# Nanobody substitutions against a SnoaL-like protein

The nanobody covered a largely nonpolar surface on its target, a SnoaL-like domain-containing protein from Pseudomonadota. The patch combined helix and strand side chains with loops rich in proline. All structures were computed, and every statement about binding is a prediction from a modeled interface, not a measurement.

Target sequence: MPDTETSTAAEPDYDRLLRANLDRVFNERDAGKRAAALDELFVDEPVMYEPNDVVRGRAAIADVAGKLLEQFGPTFRFSPAGVAVGHHGLGTLRWEAGPDGGPVAVTGTDVAEMVGGRIARLWVLLNPPST

Starting nanobody: QLQLVESGGGLVQAGGSLRLSCTASGSTLMAGWFRQGPGKEREFVAVIIILWGVRFYVDSVKGRFTISRDNAKNTLYLQMNSLKSEDTAVYYCAAYDSDETSKIYWGKGTRVTVSS

Co-folded model of the target and the binder:
């Protein structure tokens, strides 16, 4: 009986997926492009956990992303703060956000459960401001 | 340019209360209070991240200080109860302008002195 403890099981590319989520979902101002990215990057019925809300479904996540960008203004964007790391279907990416070329307004960490190479659950964790 | 005007500082005995106010000249995305005590670096005290409805407090003030906001008046409050001598500091209001997001704006500060 072969030892099937595989070292070749395909891990998702956590850095690619979580950066794509920031760039193609949470930084994307075109609703059609954002919806298409969600279809590619997320499972059929994903869940996003925010500090004070639970957002269920691709369409609801798209709406939250759009509202954030609309309210934060036209140059606001999220940027990775380092490389995403993960294993066993759990990935994390630290990020900073603020106006393009301006000060960092908020920082946080995305924690994601991946299923079949797609985001199934996403926790958005916000940091207190430094100093 | 966003302008922030603080008020409510003063001298108070330990155990007492003060309410600080900060009126902004426009809408804000994020607003908070920072303080700088004698011989210390400036530290955050409390902040509201308005879009997520999230409030943060430094550990030393949890349960004693409450941040709140009146959006109609563009006014941020800090209710300070059970004041301690280590709360003595200059308190600064800080905010991020909704319409001009290139920088964080700071008030000039209001002094709080807690006597034992």
């Amino acid at each position: 009986m072969p030892d099937t403890e595989t070292s070749t099981a395909a891990e998702p590319d956590y850095d690619r997926l979580l950066r794509a989520n920031l760039d193609r979902v949470f930084n994307e101002r075109d609703a059609g492009k954002r919806a298409a990215a969600l279809d590619e990057l997320f499972v059929d019925e994903p869940v996003m956990y925010e500090p004070n809300d639970v957002v269920r479904g691709r369409a609801a996540i798209a709406d939250v992303a759009g509202k954030l960008l609309e309210q934060f203004g036209p140059t606001f964007r999220f940027s990775p703060a380092g490389v995403a790391v993960g294993h066993h279907g759990l990935g994390t990416l630290r990020w900073e956000a603020g106006p393009d070329g301006g000060p960092v307004a908020v920082t946080g960490t995305d924690v994601a459960e991946m299923v079949g190479g797609r985001i199934a659950r996403l926790w958005v964790l916000l940091n207190p401001p430094s100093t | 340019q966003l302008q922030l005007v603080e008020s409510g500082g003063g001298l108070v005995q330990a155990g007492g209360s003060l309410r600080l106010s900060c009126t902004a000249s426009g809408s804000t995305l994020m607003a908070g209070w920072f303080r700088q005590g004698p011989g210390k670096e400036r530290e955050f005290v409390a902040v509201i991240i308005i879009l997520w409805g999230v409030r943060f407090y430094v550990d030393s003030v949890k349960g004693r200080f409450t941040i709140s906001r009146d959006n109609a008046k563009n006014t941020l409050y800090l209710q300070m109860n059970s004041l301690k001598s280590e709360d003595t500091a200059v308190y600064y209001c800080a905010a991020y302008d909704s319409d001009e997001t290139s920088k964080i704006y700071w008030g000039k500060g209001t002094r709080v002195t807690v006597s034992s």

On the target, L68, Q71 and F72 were helical, while E50, D53, F76, P99, A105, V106, L126 and N127 lay in strands. Loops supplied P51, N52, P74, P103, P128 and P129. Each round made substitutions in the binder, starting from the best design so far, and was judged against that design.

## Round 1: V54Y+Y96W

Binder V54 rested on target P51 and L126, and Y96 on target P99 and A105. Predicted binding was reduced. The variant could not be placed reliably, so its contacts were unknown, but either larger side chain may have crowded its site.

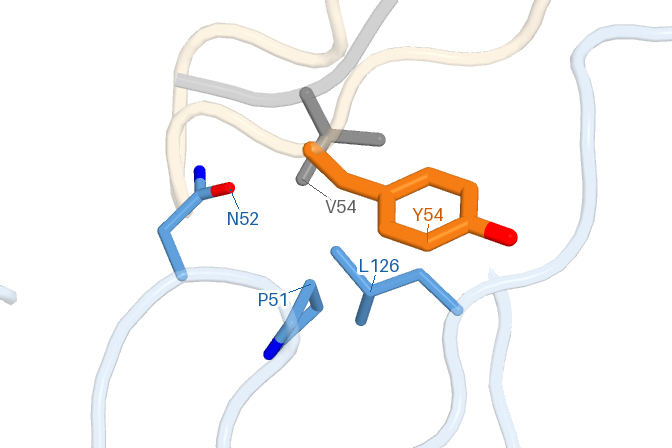
V54Y, with the old side chain gray, the new one orange, and target P51, N52 and L126 blue. In every panel, a dashed line is a polar contact in that particular model; the discussion ignores those that don't recur across predictions.

## Round 2: W52E+K103M

Binder W52 hydrogen-bonded to target E50 and lay against P51, L68, F72, F78 and L126, while K103 grazed target P103. The predicted effect was negative, and no dependable pose emerged. A charged glutamate probably suited the tryptophan's mostly nonpolar surroundings poorly.

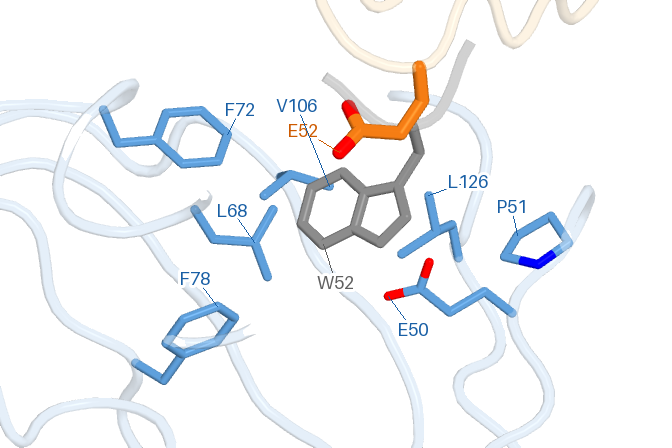
W52E overlaid on the earlier pose, near target E50, L68, F72 and L126.

## Round 3: V54T+F56K

Binder V54 touched target P51 and L126, and F56 lay along target L126, N127 and P128. The variant was expected to be a weaker binder. Its placement was uncertain, though both substitutions plausibly brought polar groups where nonpolar contact was preferred.

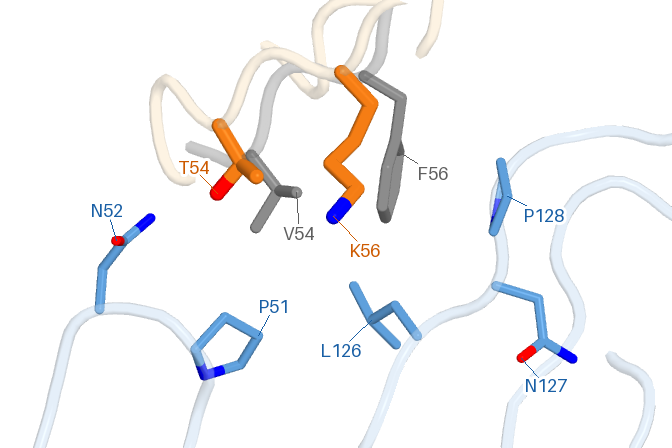
F56K and V54T overlaid on the earlier pose, beside target P51, L126, N127 and P128.

## Round 4: W52S+I104L

Binder W52 sat among target L68, F72 and L126, whereas I104 only brushed target P103. Predicted binding fell, with no reliable pose to inspect. Serine was probably too small to replace the indole ring.

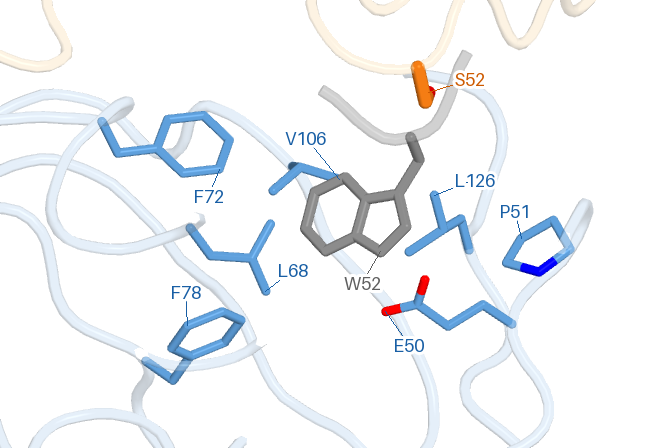
W52S overlaid on the earlier pose, with target P51, L68, F72 and L126.

## Round 5: G53R+S102F

Binder G53 made a backbone hydrogen bond to target N52, and S102 scarcely reached target P99, G102 and P103. Predicted binding was improved, and both substitutions were carried forward.

R53 kept that bond, leaned on target N52 and added a hydrogen bond to its backbone. F102 settled against target F72, F76, P99 and A105, while binder Y96 lost touch with P99. The phenyl ring likely covered nonpolar surface that serine had left open, although either substitution could have supplied the gain.

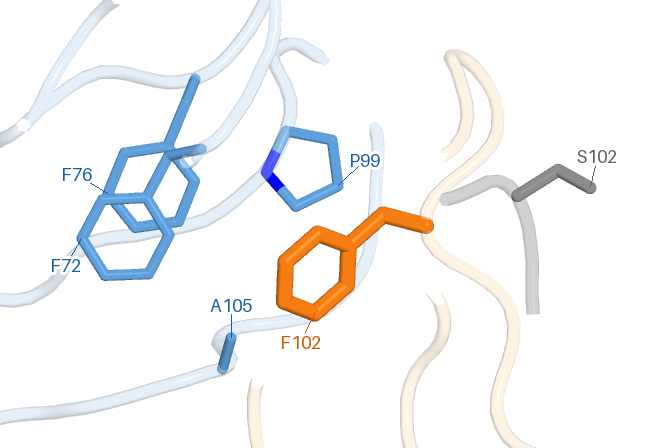
S102F, with the old binder overlaid on the new pose, among target F72, F76, P99 and A105.

## Round 6: R53E+E100L

Binder R53 hydrogen-bonded to target N52, and E100 rested on target P74. The pair had a negative predicted effect. No pose was trustworthy, but glutamate may have been unwelcome near the acidic target residue D53.

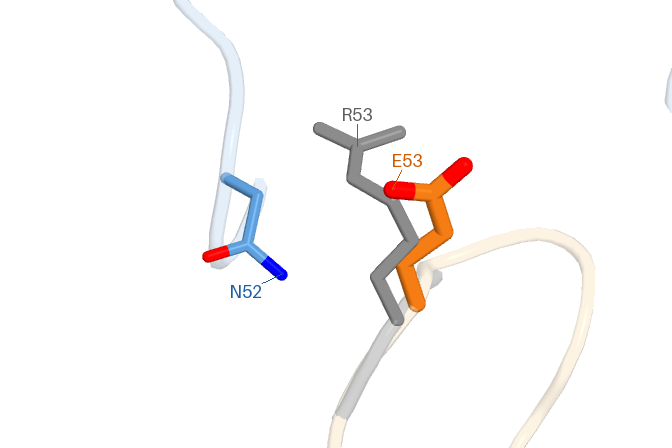
R53E beside target N52.

## Round 7: L51T+F56I

Binder L51 met target L68, Q71 and F72, while F56 spanned target L126 through P129. Predicted binding was reduced, and the binding geometry was unresolved. Threonine may have been too small and polar for the helix, and isoleucine lacked a flat ring to lay against the prolines.

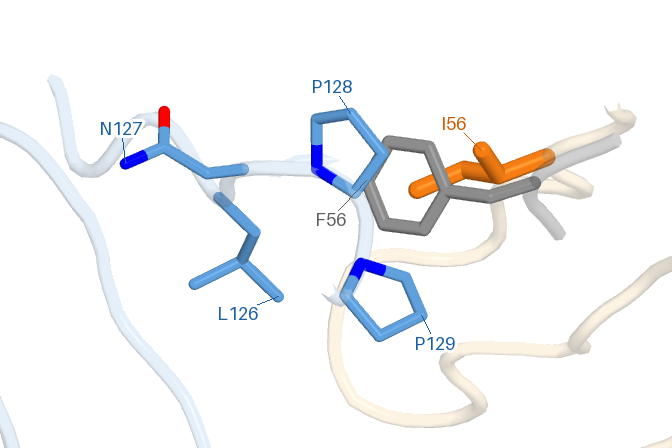
F56I overlaid on the earlier pose, along target L126, N127, P128 and P129.

## Round 8: L29M+W52V

Binder L29 touched target F72, which W52 also contacted along with L68, V106 and L126. This variant was expected to be a much weaker binder. It had no reliable placement, but valine probably left much of the tryptophan's space empty.

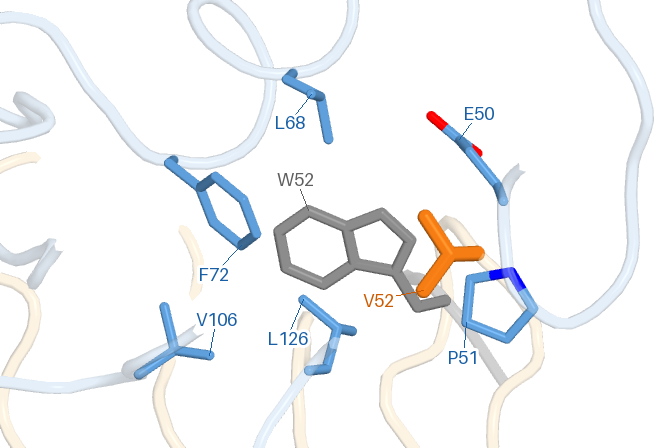
W52V among target L68, F72, V106 and L126.

## Round 9: W52Y+S98F

Binder W52 bridged target L68, F72 and L126, and S98 skimmed target Q71. Predicted binding was greatly reduced. With the pose uncertain, an imperfect fit of tyrosine could not be separated from crowding by the new phenylalanine.

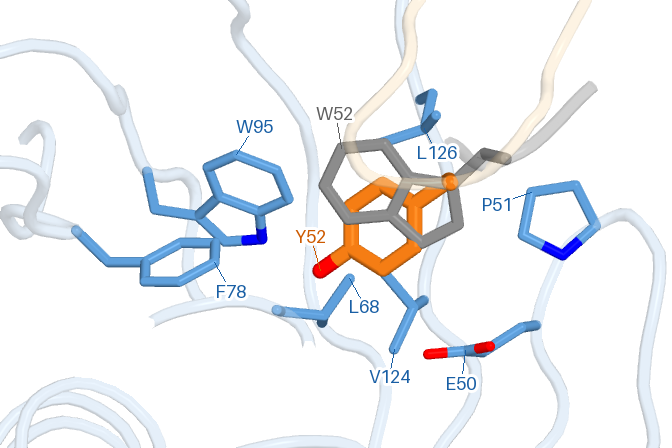
W52Y near target E50, P51, L68, F78 and L126.

## Round 10: R53Y+F102L

Binder R53 bonded to target N52, and F102 covered target F72, F76, P99 and A105. The predicted effect was strongly negative. New contacts could not be assigned, though losing arginine's hydrogen bonding or the broad phenyl face could have contributed.

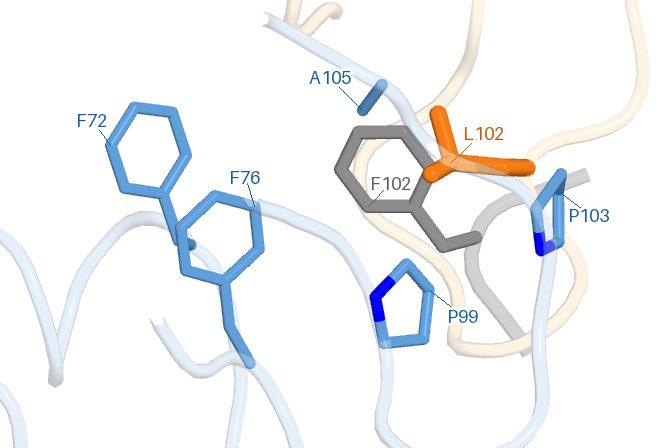
F102L among target F72, F76, P99 and A105.

## Round 11: W52Y+R53N

Binder W52 occupied its nonpolar site, and both it and R53 hydrogen-bonded to target N52. A weaker binder was predicted, without a dependable pose. Each replacement may have been too small to reproduce the original contacts.

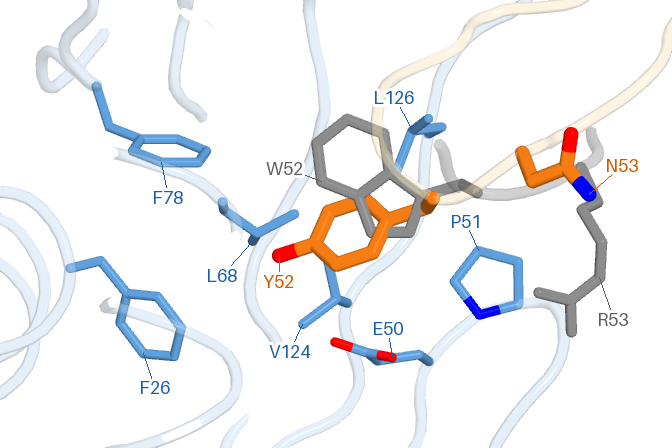
W52Y and R53N with target E50, P51, L68, F78 and L126.

## Round 12: I49L+D97S

Binder I49 made only glancing contact with target V106 and L126, and D97 had no consistent target partner. Predicted binding was greatly improved, making this the best design so far.

L49 now pressed against target L126, and binder M30 gained contact with target F72. Binder W52 lost its hydrogen bond and packing with target E50, which suggested that these were dispensable. Leucine's branching may have fitted better, or removing aspartate's charge may have helped indirectly. The contacts did not fully explain so large a gain.

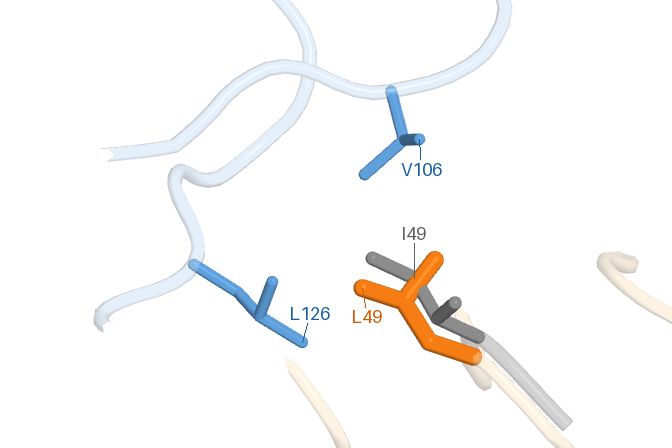
I49L beside target V106 and L126.

## Round 13: L51I+R55I

Binder L51 lay against target L68, Q71 and F72, while R55 made no lasting contact. The predicted effect was positive, and both substitutions were kept. I51 touched the same residues and I55 gained no steady partner, so the contacts left the improvement unexplained.

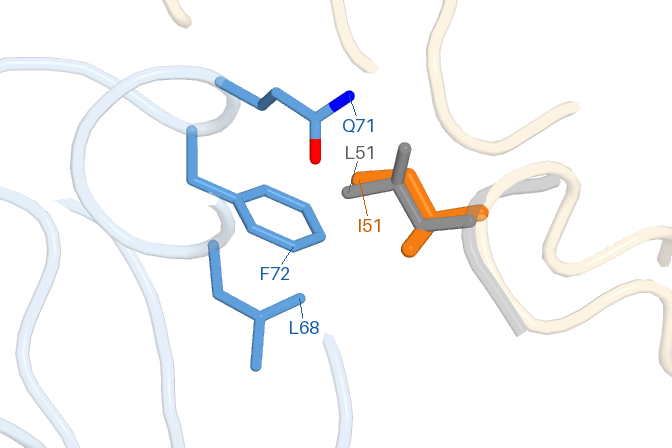
L51I against target L68, Q71 and F72.

## Round 14: V54H+F56T

Binder V54 rested on target P51, and F56 on target L126 through P129. Predicted binding dropped sharply, and the variant could not be positioned with confidence. As in round 3, polar replacements probably matched this proline-rich surface poorly.

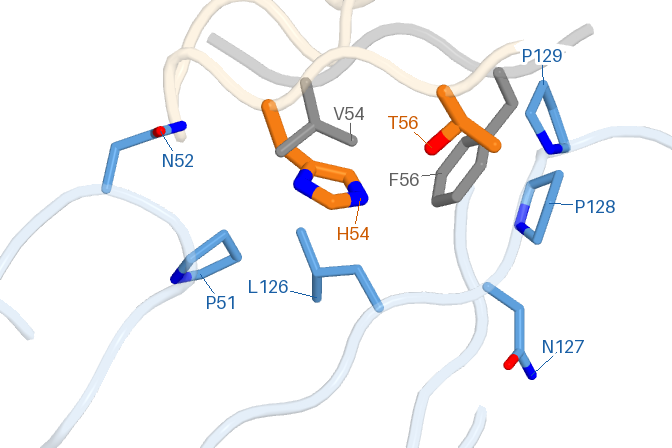
F56T and V54H near target P51, L126, P128 and P129.

## Round 15: V47Y+W52F

Binder V47 touched target P129, and W52 contacted target L68, F72, V106 and L126. The result was expected to be a far weaker binder.

Y47 still met target P129, and F52 kept the tryptophan's contacts except V106. Binder M30 and Y96 both lost target F72, although L49 gained target V106 and F102 gained target F76 and P99. The smaller ring at 52 or the added bulk at 47 may have shifted the binder unfavorably.

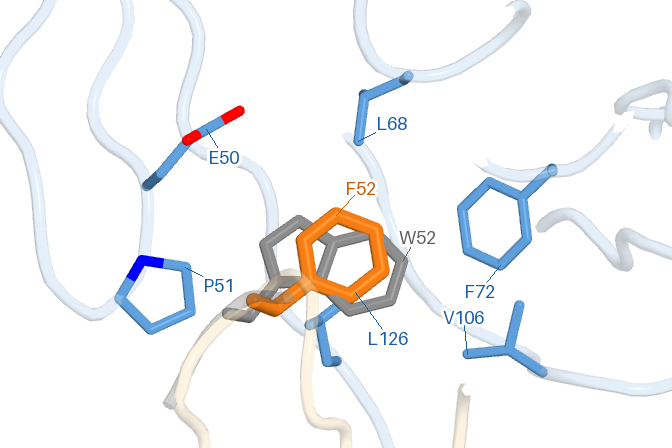
W52F among target L68, F72, V106 and L126.

## Round 16: R53S+Y96M

By now, binder R53 formed a salt bridge with target D53 besides bonding to N52. Binder Y96 hydrogen-bonded to the backbone of target F72 and touched F72, F76, P99 and A105. Predicted binding was reduced.

S53 retained only its backbone bond to target N52, and M96 only target A105. Binder M30 also lost target F72 and A105. New packing by binder E100 and F102 apparently did not make up for these losses.

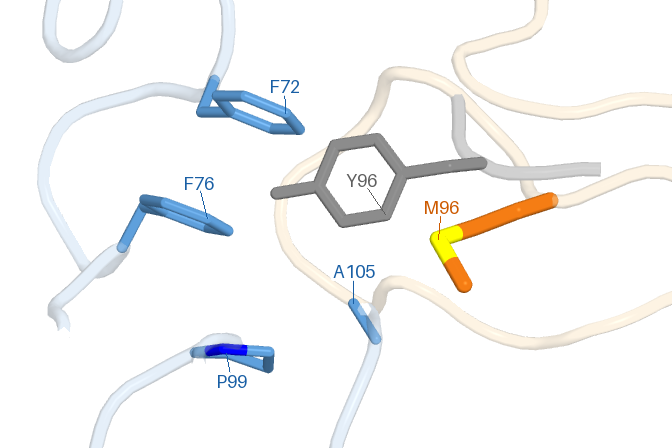
Y96M beside target F72, F76, P99 and A105.

## Round 17: M30W+Y96W

Binder M30 contacted target F72, A105 and V106, while Y96 bonded to the backbone of target F72 and lay against F76, P99 and A105. The predicted effect was negative.

W30 hydrogen-bonded to the backbone of target A105 and touched P129, and W96 lay on target P99, P103, V104 and A105. Both positions lost target F72, as did binder F102, suggesting that the bulkier rings had displaced the binder from that residue.

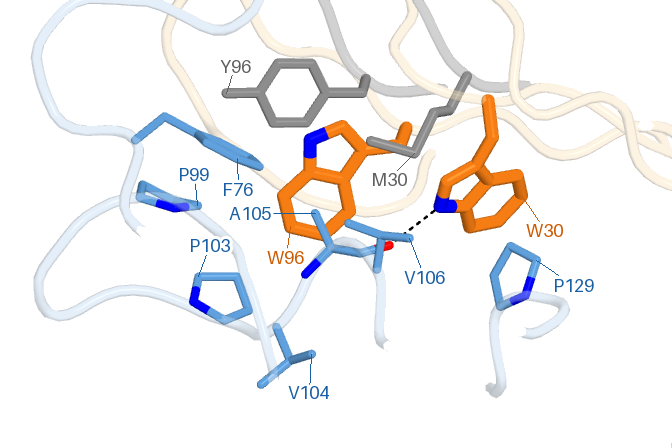
Y96W and M30W with target P99, P103, V104, A105 and P129.

## The resulting design

The best design overall came from round 13 and carried I49L+L51I+G53R+R55I+D97S+S102F. It was expected to be a much stronger binder than the start, and its interface was modeled with confidence.

Final nanobody: QLQLVESGGGLVQAGGSLRLSCTASGSTLMAGWFRQGPGKEREFVAVILIIWRVIFYVDSVKGRFTISRDNAKNTLYLQMNSLKSEDTAVYYCAAYSSDETFKIYWGKGTRVTVSS

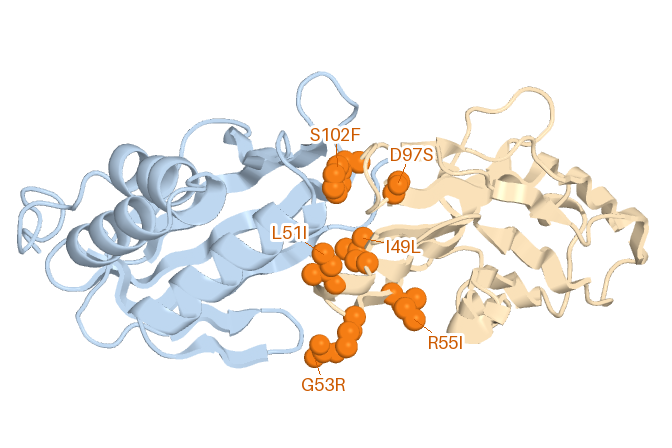
The whole complex, with the target pale blue, the binder pale orange, and side chains differing from the start as orange spheres.

## What this target wants from a binder

The predictions favored nonpolar coverage of target F72 and L126. Tryptophan at binder position 52 reached both, supported by isoleucine at 51 on the helix and leucine at 49 on L126. Binder L29, M30, Y96 and F102 surrounded target F72, with the tyrosine also bonding to its backbone. The target's prolines suited phenylalanine at 56 and a compact valine at 54, while target N52 and D53 suited a long, positively charged arginine at 53.

The predictions disfavored smaller side chains at binder position 52, polar or bulky ones at 54, nonaromatic ones at 56, and the replacements tried for R53 or Y96. Because substitutions always came in pairs, each of these preferences remains an inference, best supported where several variants agreed.